# Side-chain replacements in a minibinder against an SMI1/KNR4 family protein

The target is an SMI1/KNR4 family protein from Hymenobacter.

Target sequence: MTDYWRSQKILATPEESWNPQVVAFANGVTLPDDFVQLYRCSNGMHLNTEQYQDFDDNYFYFLSAEELRSERRELVIDSMRGVETISTDVIVFVDYMHWSWQYGLITNPYGDGYLIGIMGTPNKIKVITSSLATFLSLYMEDAVVMYDHGD

Starting binder: SKEEVKEVRREIARDILEKVKSGEIENVTSESIAKAVKEFLSKHPEKLKMLTKKDLWKLVGLLISQFRNKEPGKIKDVTGLELFKYVVKELGLN

Predicted structure:
Amino acid sequence: MTDYWRSQKILATPEESWNPQVVAFANGVTLPDDFVQLYRCSNGMHLNTEQYQDFDDNYFYFLSAEELRSERRELVIDSMRGVETISTDVIVFVDYMHWSWQYGLITNPYGDGYLIGIMGTPNKIKVITSSLATFLSLYMEDAVVMYDHGD
Amino acid sequence: SKEEVKEVRREIARDILEKVKSGEIENVTSESIAKAVKEFLSKHPEKLKMLTKKDLWKLVGLLISQFRNKEPGKIKDVTGLELFKYVVKELGLN
Repeated sequence: MTDYWRSQKILATPEESWNPQVVAFANGVTLPDDFVQLYRCSNGMHLNTEQYQDFDDNYFYFLSAEELRSERRELVIDSMRGVETISTDVIVFVDYMHWSWQYGLITNPYGDGYLIGIMGTPNKIKVITSSLATFLSLYMEDAVVMYDHGD
Repeated sequence: SKEEVKEVRREIARDILEKVKSGEIENVTSESIAKAVKEFLSKHPEKLKMLTKKDLWKLVGLLISQFRNKEPGKIKDVTGLELFKYVVKELGLN
């Protein structure tokens, strides 16, 4: 992951006595264990410039732990189980193209763990996966599913 | 190649931004931007063949980023999803 971000000219700087869960918790955010491990390796993306990124870098921005917020929303959840509306807390952790759309994390309403999806509007999430490792693989290969907002 | 496709997206965005700055596109809407995309690609059919739906998403993202940086007051009512729908419609790619 950090090698991939270095190839995109993004600096990842881990801190020595770093506990991302403590930092996120200060803003009311509880992260799954695999997200905590991701943030220990890199606290999101730290852009080298005061300007937005070069438009050739696929335009993803992973938020730092300090930027994470948990927000209660009435979400239309689009998944393999169909479409339904659930009031749930969402953690947006990826900004795509200066907030053109977002990627969010929600508690899995159908089982254990969490779901990750693409949010083409603030009130809709189309589920991509239930695994951060899978999400990161799809992100790094620039998979088509990362751009599928659903209808 | 990937580099050629990236340059096509840059060419389209540059053309449209110039038309907005010159006043040729007076009302910046999803519809007017999508029509300008179609107009450019109709003059360059070989470049249209190079673009997939994923490339159209990336073009939409590039357009929104360019306008927010250079013409921020003109793009505030245009979303990526709406613009993409209009682009697909204008190009006949349903």

All structures and outcomes described here come from computation, and none has been measured.

## 1. W57Y + G80A + L81Y

In the starting binder, W57 on helix 4 rests against target W101, Y147 and H149 and hydrogen-bonds to the Y147 backbone. On helix 5, G80 has no stable partner and L81 touches target H149. For the variant, predicted affinity rises, making it the current lead.

Y57 lies against target Y147 and D148, while A80 meets W101. Y81 spreads across target G120, T121, K124, H149 and D151, hydrogen-bonding to K124 and, backbone to backbone, to G120. A ring with a polar tip plausibly suits this polar patch, although the three replacements cannot be credited separately.

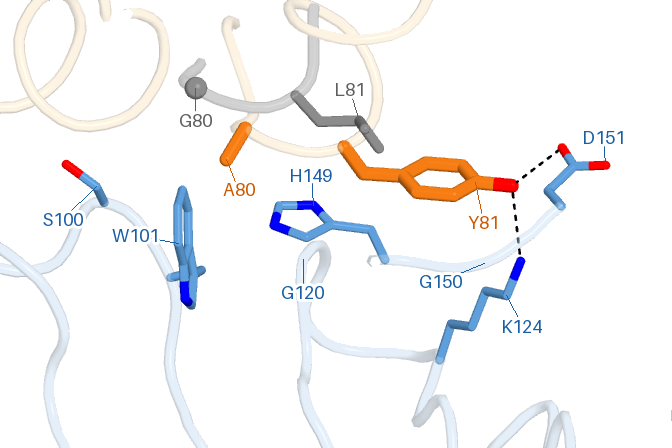
L81Y and G80A near target W101, G120, K124 and H149, with old side chains gray, new ones orange and target residues blue. Only one of the repeated predictions is pictured each time, with dashes for its possible hydrogen bonds; some don't hold up in repeat predictions, and the text doesn't count them.

## 2. K58E

Binder K58, on helix 4, forms a salt bridge with target D142, hydrogen-bonds to N58 and leans on Y147. If K58E is tested, it should come out far behind the current lead.

No reliable binding pose emerges. Reversing the charge probably turns attraction to target D142 into repulsion, and the lysine stays.

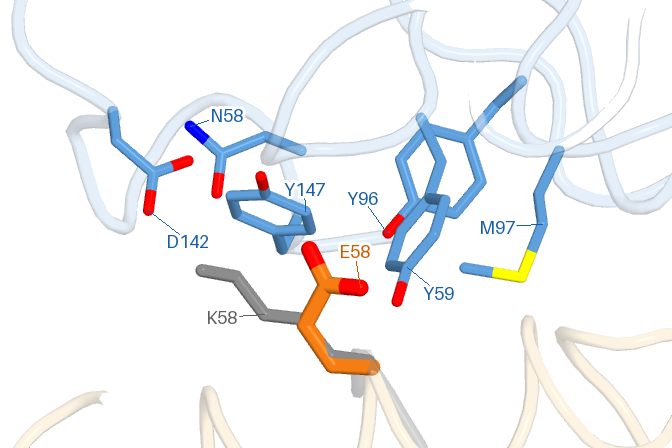
K58E, overlaid on the lead's pose, near target N58, D142 and Y147.

## 3. G61Y + S65L

Both binder residues lie on helix 4 and make backbone hydrogen bonds with target S100. S65 also touches target M97 and bonds to its backbone. With these replacements, modelled binding appears greatly diminished.

The variant cannot be placed with confidence and is dropped. Bulkier side chains may keep the helix from approaching closely enough to bond, but either replacement could be responsible.

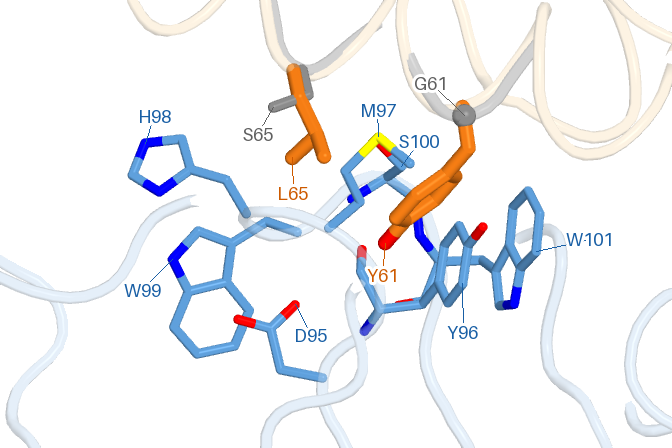
G61Y and S65L, overlaid on the lead's pose, near target M97, H98 and S100.

## 4. N69L + Y81D

Binder N69, on helix 4, has no lasting target contact, whereas Y81 covers the patch around target G120, K124 and H149. Predicted affinity rises sharply for this variant, which becomes the current lead.

L69 settles against target Y52 and H98, and D81 retains only the packing and backbone bond with G120. Elsewhere, binder K6 gains a salt bridge with target D56, binder K58 loses its bond to target N58, and binder K85 comes near the like-charged target K124. Burying leucine against aromatic rings is a likely source of the gain, though this step does not isolate it.

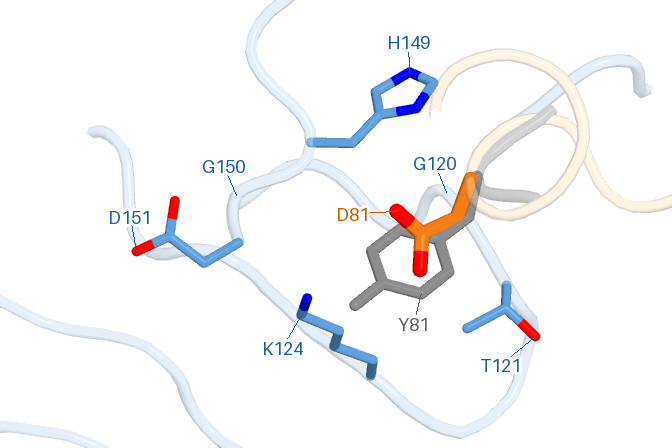
Y81D near target G120, T121, K124 and H149.

## 5. I64F

Binder I64, on helix 4, sits against target S100. The I64F variant is expected to fall far behind the current lead.

It yields no dependable pose, so isoleucine is kept. A rigid aromatic ring may be too large for a place where the helix runs so close to the target.

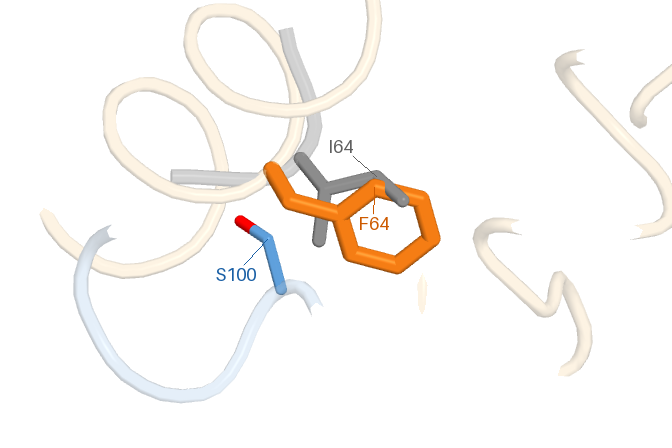
I64F, overlaid on the lead's pose, beside target S100.

## 6. K6R + R10K + T79S

On binder helix 1, K6 pairs with target D56 and touches D57, while R10 grazes F55. T79, in a binder loop, rests on target T121. In the presence of these replacements, predicted binding appears diminished, and none is carried forward.

R6 lacks the salt bridge and only brushes target D57. K10 lies against target F55, and both S79 and binder D81 touch target T121. The lost ion pair or the smaller loop residue could each account for the decline.

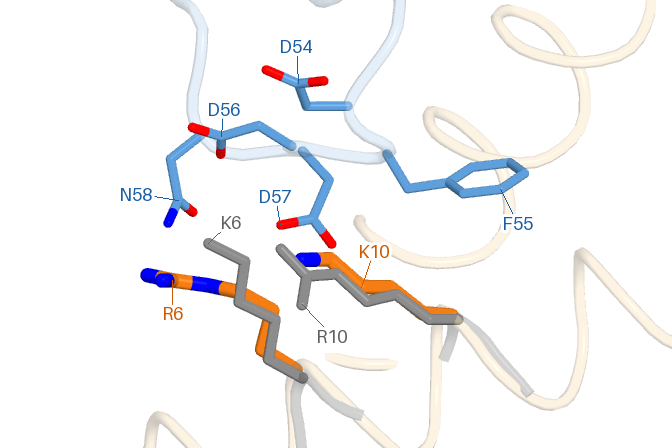
K6R and R10K near target F55, D56 and D57.

## 7. K54R + Y57D + L69F

All three positions belong to binder helix 4. K54 holds target D142 through a salt bridge and a backbone hydrogen bond, and touches V144 and Y147. Y57 contacts target Y147, D148 and H149, and L69 contacts Y52 and H98. Computed affinity falls steeply, leaving the lead unchanged.

No trustworthy pose is found. Exchanging an aromatic ring for a carboxylate beside target D148 is a plausible cause, but the other replacements may contribute.

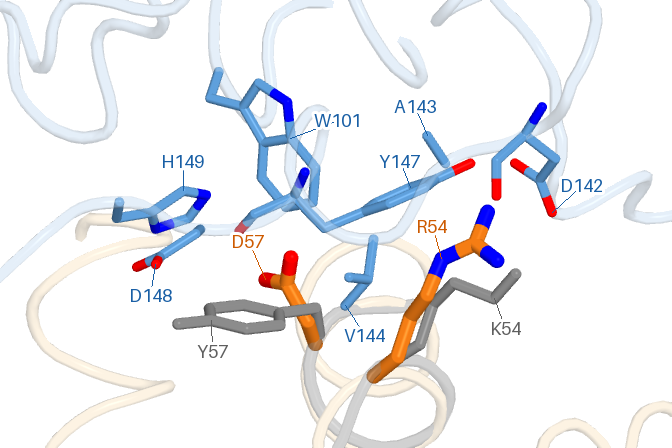
K54R and Y57D, overlaid on the lead's pose, near target D142, Y147 and D148.

## 8. R9K + K58R + L69M

Binder R9, on helix 1, forms a salt bridge with target D57. K58 pairs with target D142 and leans on Y147, while L69 rests on Y52 and H98. If tested, this variant should trail the current lead by a wide margin, so it is set aside.

R58 keeps the salt bridge and adds hydrogen bonds to target N58 and Y147. However, K9 and M69 both lose steady contact, and binder K6 no longer pairs with target D56. These losses seem to outweigh the new bonds, which leaves the merit of arginine at 58 unresolved.

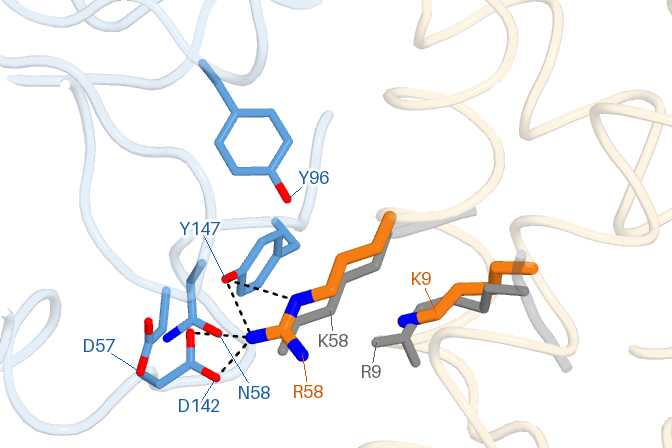
K58R and R9K near target D57, N58, D142 and Y147.

## 9. R68I

Binder R68, on helix 4, hydrogen-bonds to the backbone of target W99. With R68I, modelled binding appears much weaker.

The variant has no well-defined pose, and arginine is retained. Isoleucine is shorter and has no side-chain donor, so it presumably leaves the target backbone without its partner.

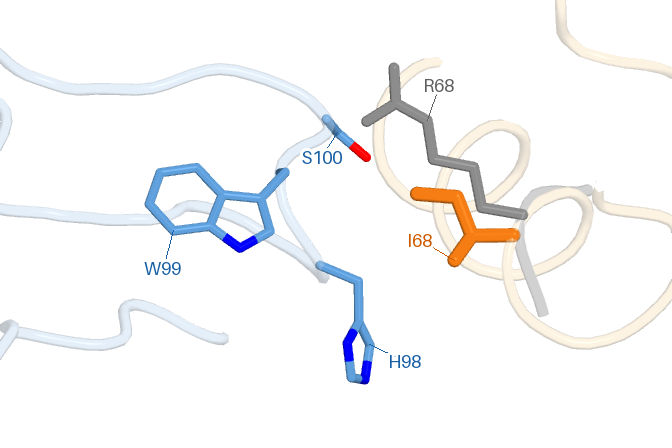
R68I, overlaid on the lead's pose, near target H98, W99 and S100.

## 10. K6R + D81Y

Binder K6 pairs with target D56 and touches D57, while D81 contacts only target G120. For this variant, predicted affinity rises, and it takes over as the current lead.

R6 forms a salt bridge with target D57. Y81 recovers its broad footprint and its bond to target K124, and also bonds to the D151 backbone. The like-charge encounter between binder K85 and target K124 disappears. Although the replacements are not separated, the result suggests that the gain in step 4 did not depend on aspartate at 81.

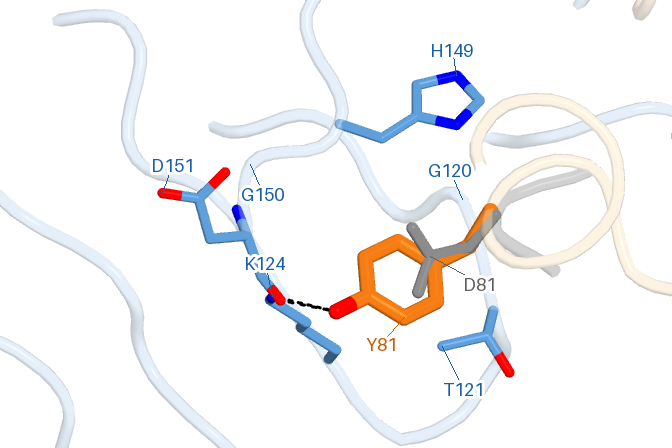
D81Y near target G120, K124, H149 and D151.

## 11. G61A

Binder G61 makes a backbone hydrogen bond with target S100. If G61A is tested, it should come out far behind the current lead, so glycine stays.

A61 keeps that bond and presses against target Y96, M97 and W101. Binder R9, K58 and Y81 gain contacts with target Y59, N58 and G150, respectively. Yet binder S65 and A80 lose their bonds to the backbones of target M97 and G120, and binder Y57 leaves target D148. Even a methyl group seems to disturb the seating of the helix, consistent with step 3.

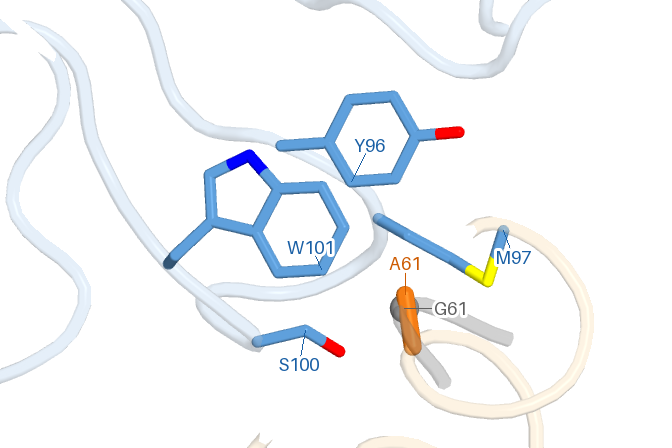
G61A near target Y96, M97, S100 and W101.

## 12. T79S

Binder T79 rests on target T121, and its replacement is now made alone. In the presence of T79S, predicted binding appears diminished, and threonine is kept.

S79 still touches target T121, so the contacts offer no clear explanation. The missing methyl group may improve the fit or steady the loop, and its loss may also have contributed in step 6.

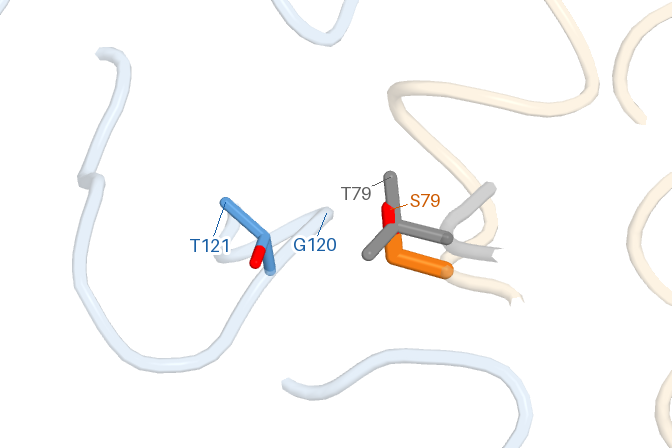
T79S near target G120 and T121.

## 13. I64M + R68L

Binder I64 lies against target S100, and R68 bonds to the backbone of target W99. Computed affinity falls far below that of the current lead.

The variant gives no credible pose and is discarded. As in step 9, a hydrocarbon side chain at 68 cannot supply the hydrogen bond. That may suffice to explain the result, so methionine at 64 cannot be judged.

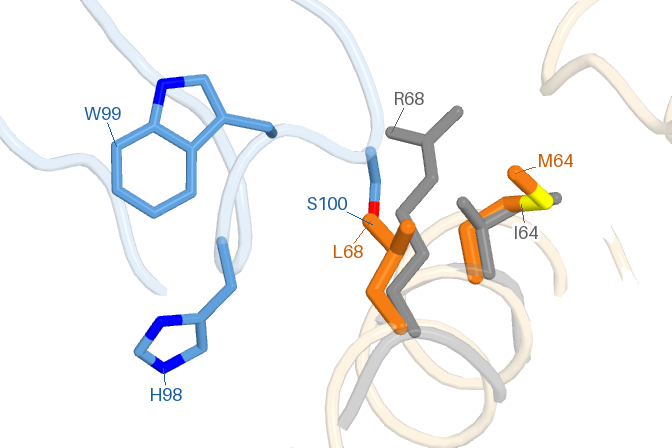
R68L and I64M, overlaid on the lead's pose, near target H98, W99 and S100.

## 14. Y57I

Binder Y57 lies against target Y147 and D148. The Y57I variant is expected to finish well behind the current lead.

I57 touches target W101 and Y147, but the pose shifts and binder R6 loses its salt bridge with target D57. Tryptophan and tyrosine are both accommodated here, suggesting that a flat ring helps position the binder. Tyrosine remains.

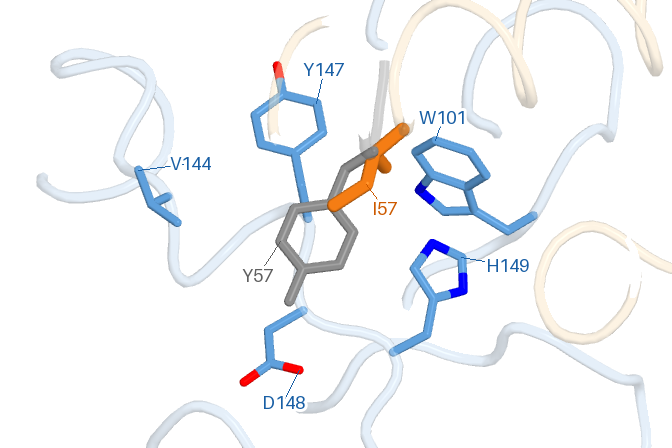
Y57I near target W101, Y147 and D148.

## 15. I16V

Binder I16, on helix 1, makes no sustained contact with the target. With I16V, predicted binding appears enhanced, and the variant becomes the current lead.

V16 is likewise out of contact, while binder K85 now touches target D151. A subtle change in the binder's own packing is possible, but the contacts do not establish the cause.

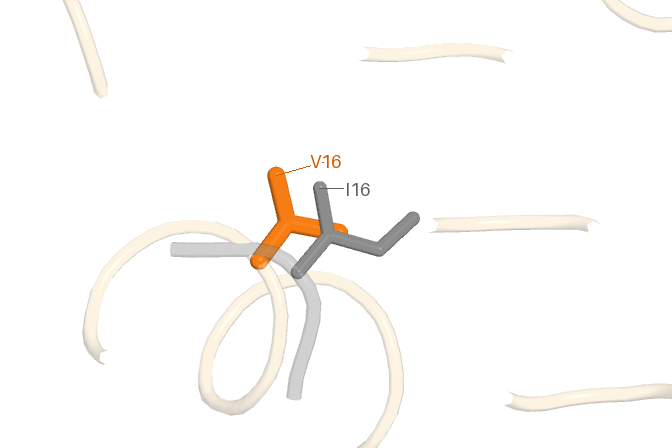
I16V, with no target residue close enough to be drawn.

## What the predictions favor

The best design combines K6R + I16V + W57Y + N69L + G80A + L81Y. Its interface is modelled with confidence, and its predicted binding is far better than that of the starting binder.

Final binder: SKEEVREVRREIARDVLEKVKSGEIENVTSESIAKAVKEFLSKHPEKLKMLTKKDLYKLVGLLISQFRLKEPGKIKDVTAYELFKYVVKELGLN

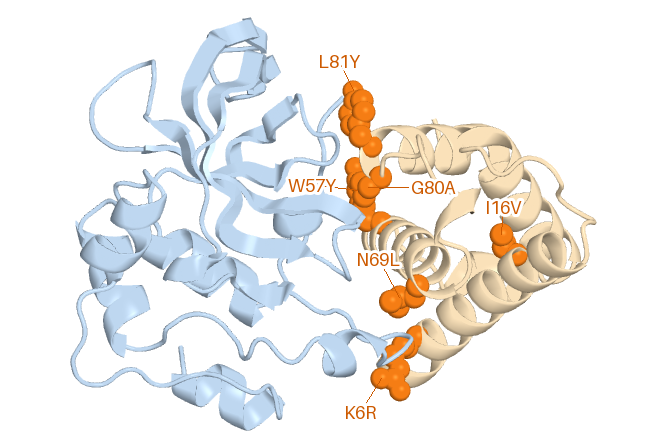
The final complex, with the target pale blue, the binder pale orange and side chains that differ from the start as orange spheres.

The predictions favor a binder whose helix 4 lies close along target M97 to W101, with glycine at 61, isoleucine at 64, serine at 65 and arginine at 68 to reach the target backbone. On the same helix, they favor lysines at 54 and 58 facing target D142, an aromatic ring at 57 against target Y147, and leucine at 69 beside target H98.

Around this core, the preferred arrangement has basic residues on helix 1 facing target D56 and D57, threonine at 79, alanine at 80 against target W101, and tyrosine at 81 spanning target G120, K124 and H149. Several of these preferences rest on combined replacements and are less certain. The clearest things to avoid are any side chain at 61, an aromatic ring at 64, negative charge at 58, loss of the ring at 57 and loss of the hydrogen-bond donor at 68.